# Antibody Fv designs against ribosomal protein S17e

The target was 30S ribosomal protein S17e from an unclassified Candidatus Micrarchaeota archaeon.

Target sequence: MGRQKGKHLHTAAKKLYAEFPGKFGDNFEDSKKKLNELEAVTYSKVERNKLAGAVARLVKSAKQKGE

Starting Fv, with VH and VL each numbered sequentially: VH: EVQLVESGGGLVQPGGSLRLSCAASGFSISDDPIHWVRQAPGKGLEWVAATDPDDDYTTYADSVKGRFTISADTSKNTAYLQMNSLRAEDTAVYYCARDDYDDDEYREYWGQGTLVTVSS VL: DIQMTQSPSSLSASVGDRVTITCRASQSIFYWLAWYQQKPGKAPKLLIYSFDRLASGVPSRFSGSRSGTDFTLTISSLQPEDFATYYCQQQYGRPTFGQGTKVEIK

Predicted complex (target, then binder):
């Protein structure tokens, strides 16, 4: 079992989503580009990609609920 | 075998320029970000810059922004740090580094460093 | 940038001692904290990533923990090869290091 940081990752994604309303896209590539612009988690491509995926899922979930 | 080798260090006058190279072997520099980290004599570590050539992404510490430019040449499997308008406080050993994450096995590779001395 | 305040700046210890080193981040960095070991004339070596995960090949006597923005590196039983300088680094924002802790032979 790899990294057991899902709770912390989700919390970071929620904070970024709330801090930058309307700035993240609902897909991986748009959220990845935004994280690079914010200079967030740039030390590791793997960790940046995990966070981008988590943020994109939050945006997609909000769209499906009409939020 | 993964290896990073820095080169291009030397003595330069304040206001001068120098280009450092980070030659990679055993992996492609497109796979993961390359970082530059420096250490002034007798002092701590300072992150300087990073590039991810696959994402066309660069980022810099405030202390070097506008003076240093990080780049990569994937055909030579080499990253570069162009240092302009050098100051005495830029005197340091410069390391390049990258991470490697495969099947939950995480490690970092560092070069041995190259010394840059900025002095009259 | 996120500031990392590391303490102590130096300590003296004997082989077999339990050693703890702390870093405090100026804001939340979640789990993105690494610990490095550096010996004189050598490049830094990664010990711990994601605050509590051992890098490949690192002995289990090294461990990391977190309480809020306070992070701790512990060496459970100091060995002769562990006398070095240790740095924390946050990796949530643009990477920044603590100022280092030199661990010396008593």
């Amino acid at each position: 079992m790899g990294r057991q940081k899902g709770k912390h990752l989700h919390t970071a994604a929620k904070k970024l989503y709330a801090e930058f309303p309307g700035k993240f896209g609902d897909n991986f590539e748009d959220s990845k580009k935004k994280l690079n612009e914010l200079e967030a988690v740039t030390y590791s491509k793997v960790e940046r990609n995990k966070l981008a995926g988590a943020v994109a899922r939050l945006v997609k979930s909000a769209k499906q609920k009409g939020e | 075998e993964v290896q990073l080798v820095e080169s291009g260090g030397g003595l330069v006058q304040p206001g001068g320029s120098l280009r450092l190279s980070c030659a990679a072997s055993g992996f492609s520099i497109s796979d993961d970000p390359i970082h530059w980290v420096r250490q002034a004599p007798g002092k701590g570590l300072e992150w300087v810059a990073a590039t991810d050539p696959d994402d066309d992404y660069t980022t810099y510490a405030d202390s070097v922004k506008g003076r240093f430019t990080i780049s990569a040449d994937t055909s030579k499997n080499t990253a570069y740090l162009q240092m302009n308008s050098l100051r005495a406080e830029d005197t340091a050993v410069y390391y390049c580094a990258r991470d490697d994450y495969d099947d939950d096995e995480y490690r970092e590779y560092w070069g041995q460093g190259t010394l840059v001395t900025v002095s009259s | 940038d996120i500031q990392m305040t590391q303490s102590p700046s130096s300590l003296s210890a004997s082989v077999g001692d339990r050693v703890t080193i702390t870093c405090r981040a100026s804001q939340s960095i979640f789990y993105w904290l690494a610990w490095y070991q550096q010996k004189p004339g050598k490049a830094p070596k990664l010990l711990i990533y994601s605050f509590d995960r051992l890098a490949s090949g690192v002995p289990s006597r090294f461990s990391g923990s977190r309480s809020g923005t306070d992070f701790t590196l512990t060496i459970s039983s100091l060995q002769p090869e562990d006398f070095a300088t240790y740095y924390c680094q946050q990796q949530y924002g643009r990477p920044t290091f603590g100022q280092g802790t030199k661990v010396e032979i008593k």

All structures and binding effects described here were predicted by models, and none was measured.

Design 1. The replacement was D to E at VH position 54, in CDR-H2, where the aspartate formed a salt bridge with target K45. The variant was classified as strongly affinity-reducing in the prediction, and the starting Fv remained the parent. No reliable pose emerged. Glutamate keeps the charge and adds only a methylene, so the size of the drop had no clear explanation.

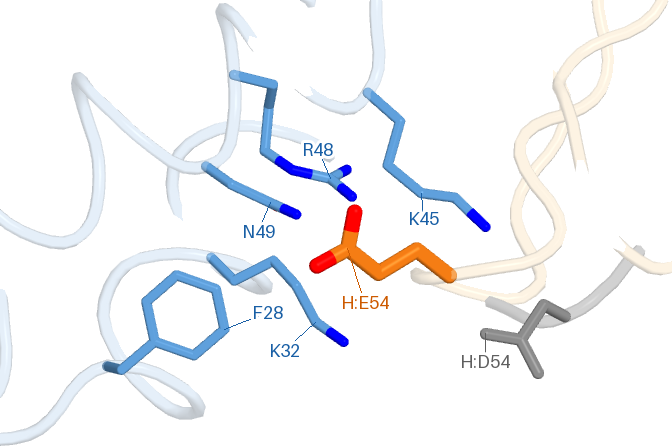
VH D to E at position 54, laid onto the parent's pose near target K32, K45 and R48, with the old side chain gray, the new one orange and target residues blue. In every panel, a dashed line is a polar contact in that particular model; only those that persist from model to model count as bonds in the text.

Design 2. Two VL replacements were combined: Y to L at position 31 (CDR-L1) and Y to H at position 49 (framework). VL Y31 lay against target K5, H8, L9 and E47 and hydrogen-bonded to E47, while VL Y49 made no consistent contact. Predicted affinity fell sharply, and both were dropped. The complex could not be modelled confidently. Losing the ring and hydroxyl at 31 was a plausible cause, though neither change was tested alone.

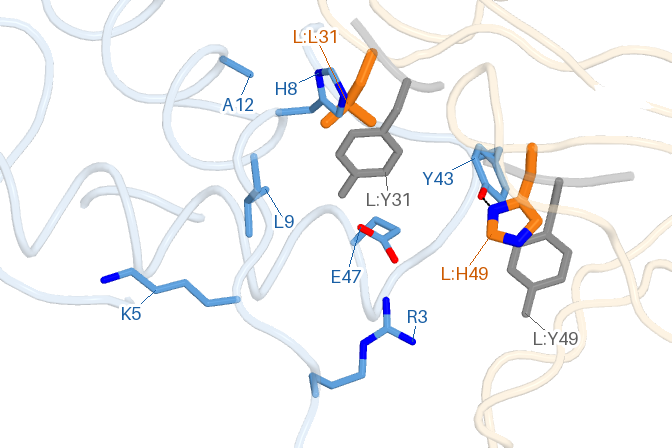
VL Y to L at position 31 and Y to H at position 49, with target K5, H8, L9 and E47.

Design 3. D to E at VH position 32 (CDR-H1) was paired with F to L at VL position 30 (CDR-L1). The aspartate only grazed target K45, and the phenylalanine rested on helical target residues T11, A12 and K15. Predicted binding greatly underperformed the parent, which was kept. There was no dependable pose to inspect. Leucine may have covered the helix less well, but the VH change could also have been responsible.

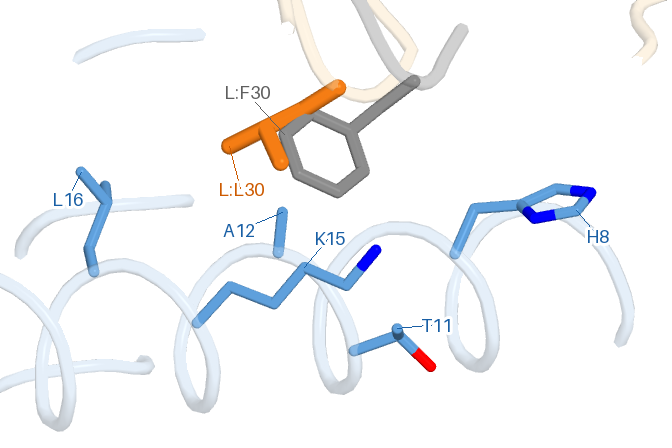
VL F to L at position 30, beside target T11, A12 and K15.

Design 4. The replacements were D to W at VH position 52 (CDR-H2) and Y to F at VL position 92 (CDR-L3). VH D52 formed a salt bridge with target K45, and VL Y92 touched target V41 and shared a backbone hydrogen bond with it. The net result was improved predicted binding, and this design became the parent. VH W52 packed against target T42, S44, K45 and R48 and hydrogen-bonded to the T42 backbone, while VL F92 kept the backbone bond. The broad indole surface may have outweighed the lost charge pair, although the two contributions were not separated.

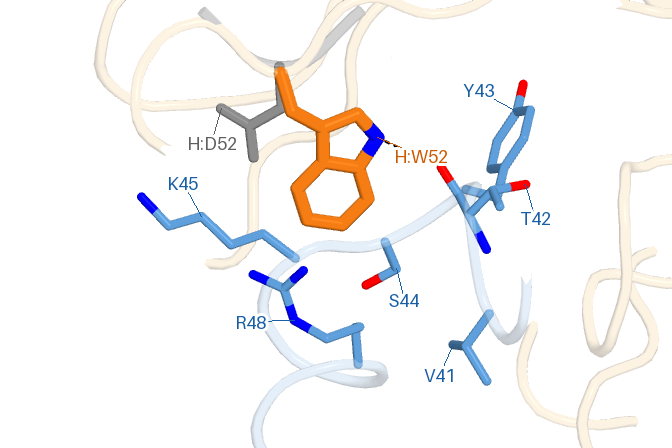
VH D to W at position 52, among target T42, S44, K45 and R48.

Design 5. Y to V at VH position 101 (CDR-H3) came with Q to V at VL position 91 (CDR-L3). The old residues touched target V46 and Y43, respectively. The model suggested much looser binding than the parent's, and neither was kept. Both valines retained those contacts, but target Y43 lost a hydrogen bond from VL Y36 and packing from VL Q89 and VH E108, while gaining VH Y106 and VL W32 as neighbours. The short, branched side chains may have left Y43 seated less favorably.

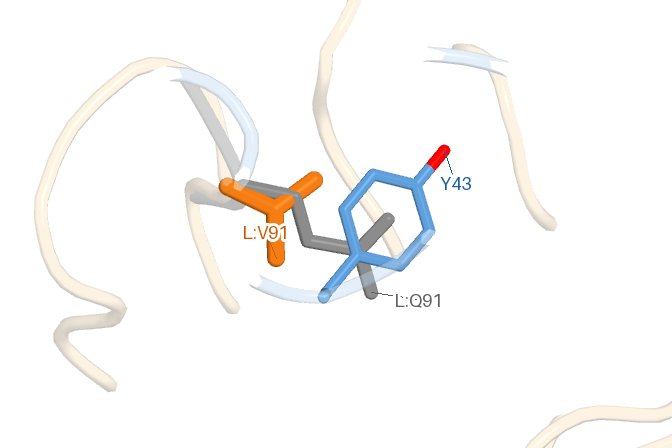
VL Q to V at position 91, next to target Y43.

Design 6. The replacement was S to D at VL position 50 (CDR-L2), where serine made only marginal contact with target K5 and E47. Predicted binding deteriorated, so the parent stood. The aspartate formed a salt bridge with K5 but also sat near the negative E47, and VL F51 lost its packing on K5. Repulsion probably offset the new charge pair.

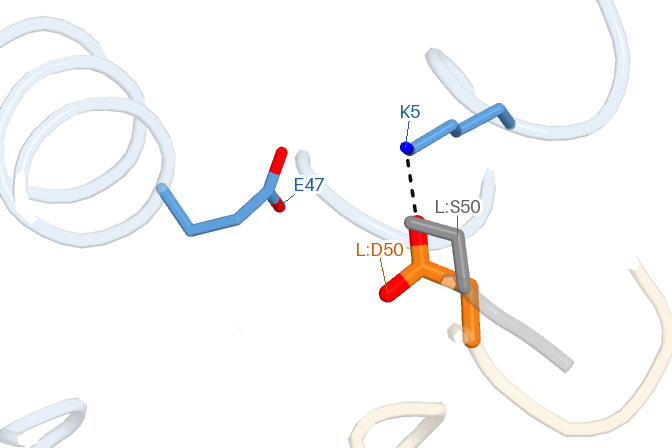
VL S to D at position 50, with target K5 and E47.

Design 7. The VL replacements were W to L at position 32 (CDR-L1) and Q to Y at position 91. VL W32 spanned target L9, A12, V41, E47 and L51 and hydrogen-bonded to E47, while VL Q91 lay against target Y43. The pair was predicted to be affinity-reducing and was discarded. VL Y91 reached target Y43, S44 and E47, but VL L32 touched only E47. Uncovering the hydrophobic patch likely cost more than the tyrosine added.

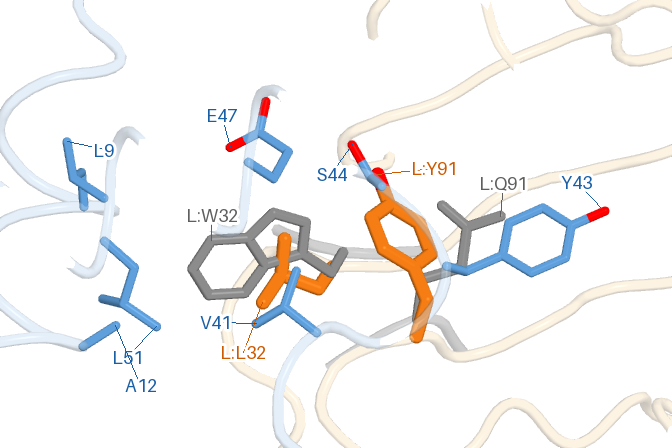
VL W to L at position 32 and Q to Y at position 91, with target L9, A12, V41, Y43, E47 and L51.

Design 8. The replacement was D to E at VL position 52 (CDR-L2), whose aspartate formed a salt bridge with target K5. Predicted affinity stayed about the same, and the parent was retained. The glutamate lost the bridge and merely brushed target Q4, while VL F51 shifted from target K5 to H8. This charge pair apparently contributed little, as is common for exposed salt bridges.

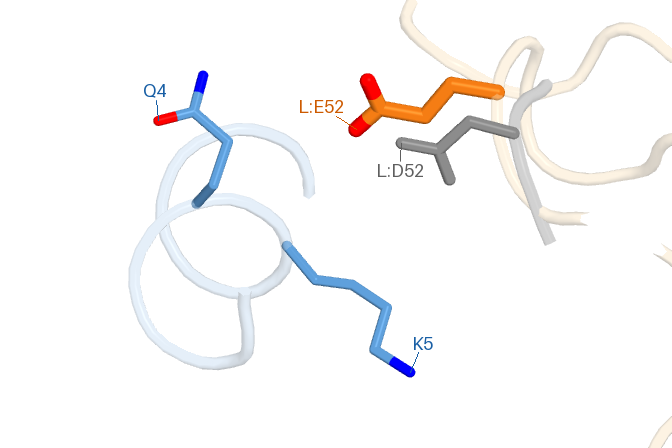
VL D to E at position 52, near target Q4 and K5.

Design 9. S to W at VL position 50 replaced the serine at the edge of target K5 and E47. The variant's predicted binding underperformed the parent, and it was set aside. The tryptophan packed on both residues, but hydrogen bonds from VH D55 to target N36 and VH D99 to target S44 disappeared. Its bulk may have shifted the target. Together with design 6, this suggested a preference for a small, neutral residue here.

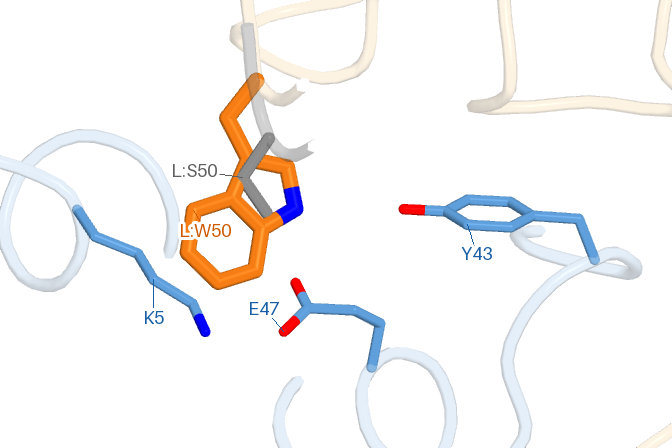
VL S to W at position 50, with target K5, Y43 and E47.

Design 10. Two VH replacements were made: T to D at position 59 (CDR-H2) and Y to P at position 101. VH T59 hydrogen-bonded to target E39 and touched T42, and VH Y101 rested on target V46. The prediction was far poorer binding, and the parent was unchanged. No convincing pose was obtained. Aspartate could have repelled E39, and proline could have distorted CDR-H3, but neither explanation could be checked.

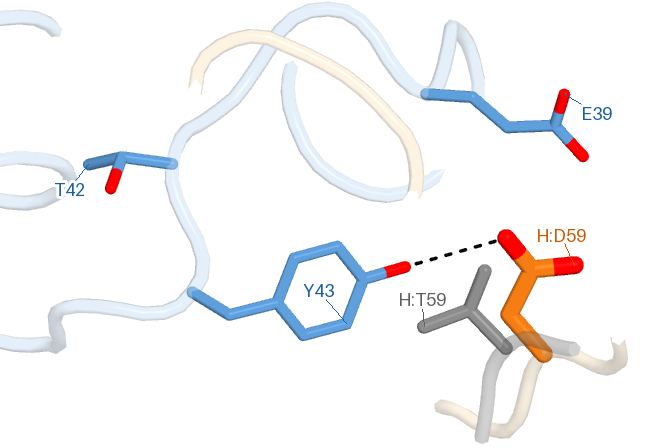
VH T to D at position 59, near target E39, T42 and Y43.

Design 11. The replacement was D to E at VH position 55 (CDR-H2). The aspartate formed salt bridges with target K32 and R48 and a hydrogen bond with N36. The modelled complex indicated tighter binding, making this the new parent. The glutamate kept N36 and R48 but gave up K32. Its extra reach may have allowed better geometry, though the contacts alone did not explain the gain.

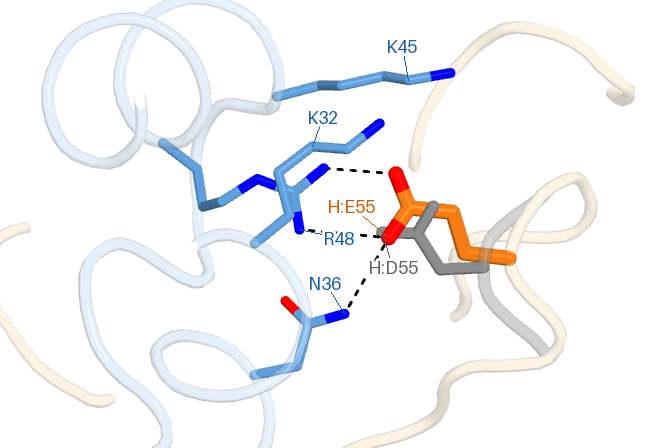
VH D to E at position 55, among target K32, N36, K45 and R48.

Design 12. D to E at VH position 54 was combined with S to D at VL position 50. VH D54 was paired with target K45, and VL S50 lay just within reach of target K5 and E47. Predicted binding worsened, and neither was carried forward. VH E54 kept its salt bridge. VL D50 again bridged to K5 while sitting near E47, and the bonds from VL D52 to K5 and VH Y101 to E47 were lost. Repulsion was plausible, as in design 6, but the VH change may have contributed.

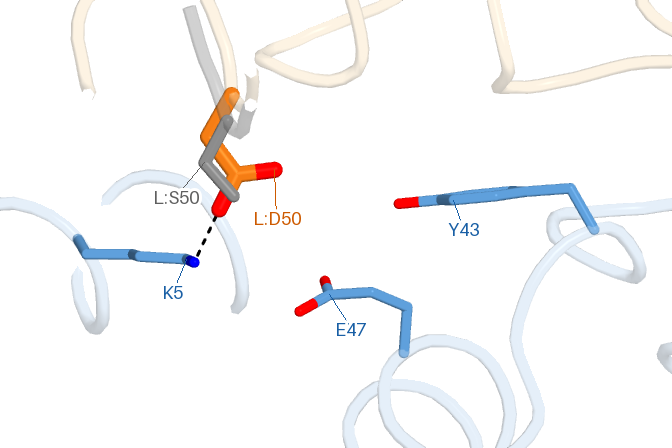
VL S to D at position 50, alongside target K5, Y43 and E47.

Design 13. The replacement was Y to E at VL position 31. In this parent, the tyrosine contacted target M1, K5, H8, L9 and E47, with a hydrogen bond to E47. The model classed the variant as affinity-reducing, and it was dropped. The glutamate formed a salt bridge with target R3 and a hydrogen bond with H8, but left the other former partners. Consistent with design 2, the site appeared to favor an aromatic ring that could reach both L9 and E47.

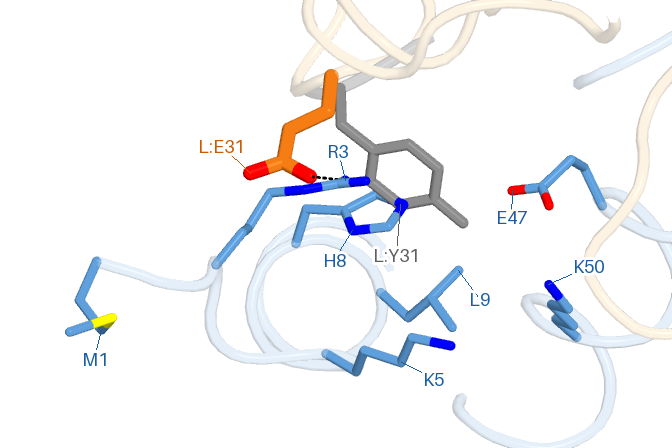
VL Y to E at position 31, with target R3, K5, H8, L9 and E47.

Design 14. The VL replacements were W to R at position 32 and F back to Y at position 92. VL W32 covered target L9, A12, V41 and L51 and hydrogen-bonded to E47, and VL F92 made a backbone bond with V41. Predicted affinity went down steeply, and the parent was kept. VL Y92 preserved the backbone bond, but VL R32 only packed on E47, forming no salt bridge. As in design 7, lost hydrophobic cover was the likely cause, though position 32 was never changed alone.

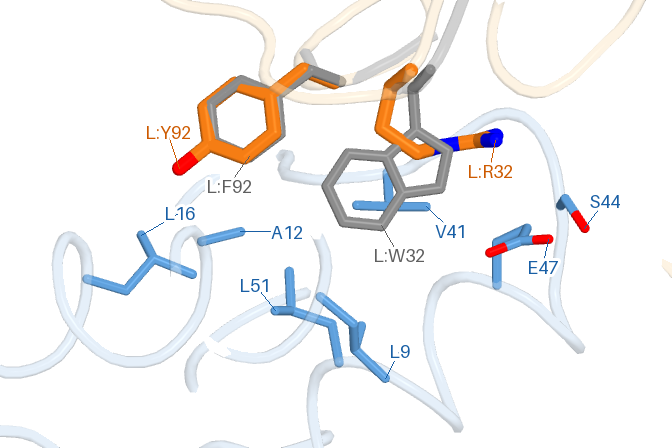
VL W to R at position 32 and F to Y at position 92, with target L9, A12, V41, E47 and L51.

Design 15. Two CDR-H2 replacements were combined: D to E at VH position 54 and T to I at VH position 58. The aspartate was paired with target K45, and the threonine had no persistent target contact. Predicted binding outperformed the parent, and both were kept. VH E54 held the salt bridge, and VH I58 made no steady contact. VH Y57 gained packing on target E39 and a hydrogen bond to T42, VH P33 met target Y43, and VH W52 lost T42. Because VH E54 also appeared in the poorer designs 1 and 12, the gain may have depended on isoleucine adjusting the loop, but that replacement was never tested alone.

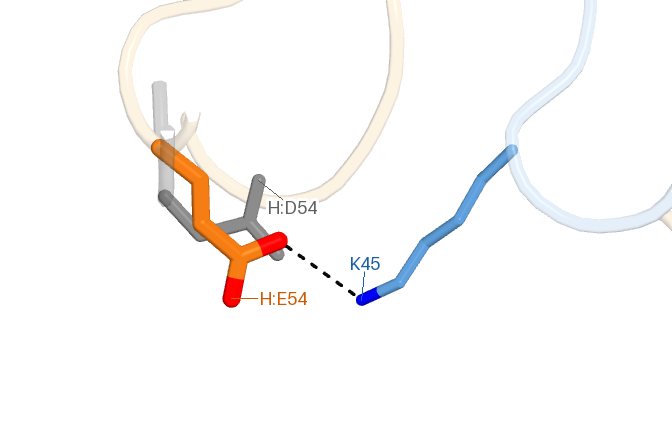
VH D to E at position 54, beside target K45.

Design 15 was the best overall, with a confidently modelled interface and far better predicted binding than the start. It carried VH W52, E54, E55 and I58, and VL F92.

Final Fv: VH: EVQLVESGGGLVQPGGSLRLSCAASGFSISDDPIHWVRQAPGKGLEWVAATWPEEDYITYADSVKGRFTISADTSKNTAYLQMNSLRAEDTAVYYCARDDYDDDEYREYWGQGTLVTVSS VL: DIQMTQSPSSLSASVGDRVTITCRASQSIFYWLAWYQQKPGKAPKLLIYSFDRLASGVPSRFSGSRSGTDFTLTISSLQPEDFATYYCQQQFGRPTFGQGTKVEIK

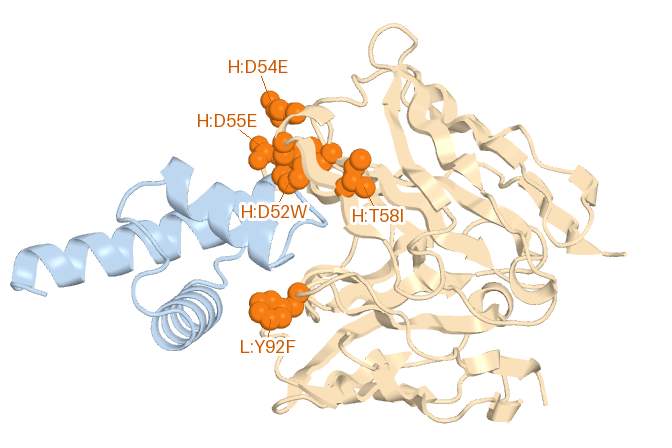
The whole final complex, with the target pale blue, the binder pale orange and side chains that differ from the start as orange spheres.

The predictions favored aromatic cover from CDR-L1: VL F30 on target T11, A12 and K15, VL Y31 on H8 and L9, and VL W32 on L9, A12, V41 and L51, with the latter two hydrogen-bonding to E47. At target K45 and R48, they favored VH W52 for packing, with acids at VH 54 and 55. Glutamate was preferred at 55, but at 54 it featured in a gain only alongside VH I58.

Around target E39 to V46, the favored design combined polar partners (VH T59, VH D99, VL Q91 and VL R94) with rings (VH H35, VH Y57, VH Y101 and VL F92), although none of these was tested alone. The predictions argued against acidic or bulky residues at VL 50 and, mostly from paired replacements, against removing the CDR-L1 or VH 101 aromatics. New salt bridges did not appear to compensate for lost packing or a nearby like charge.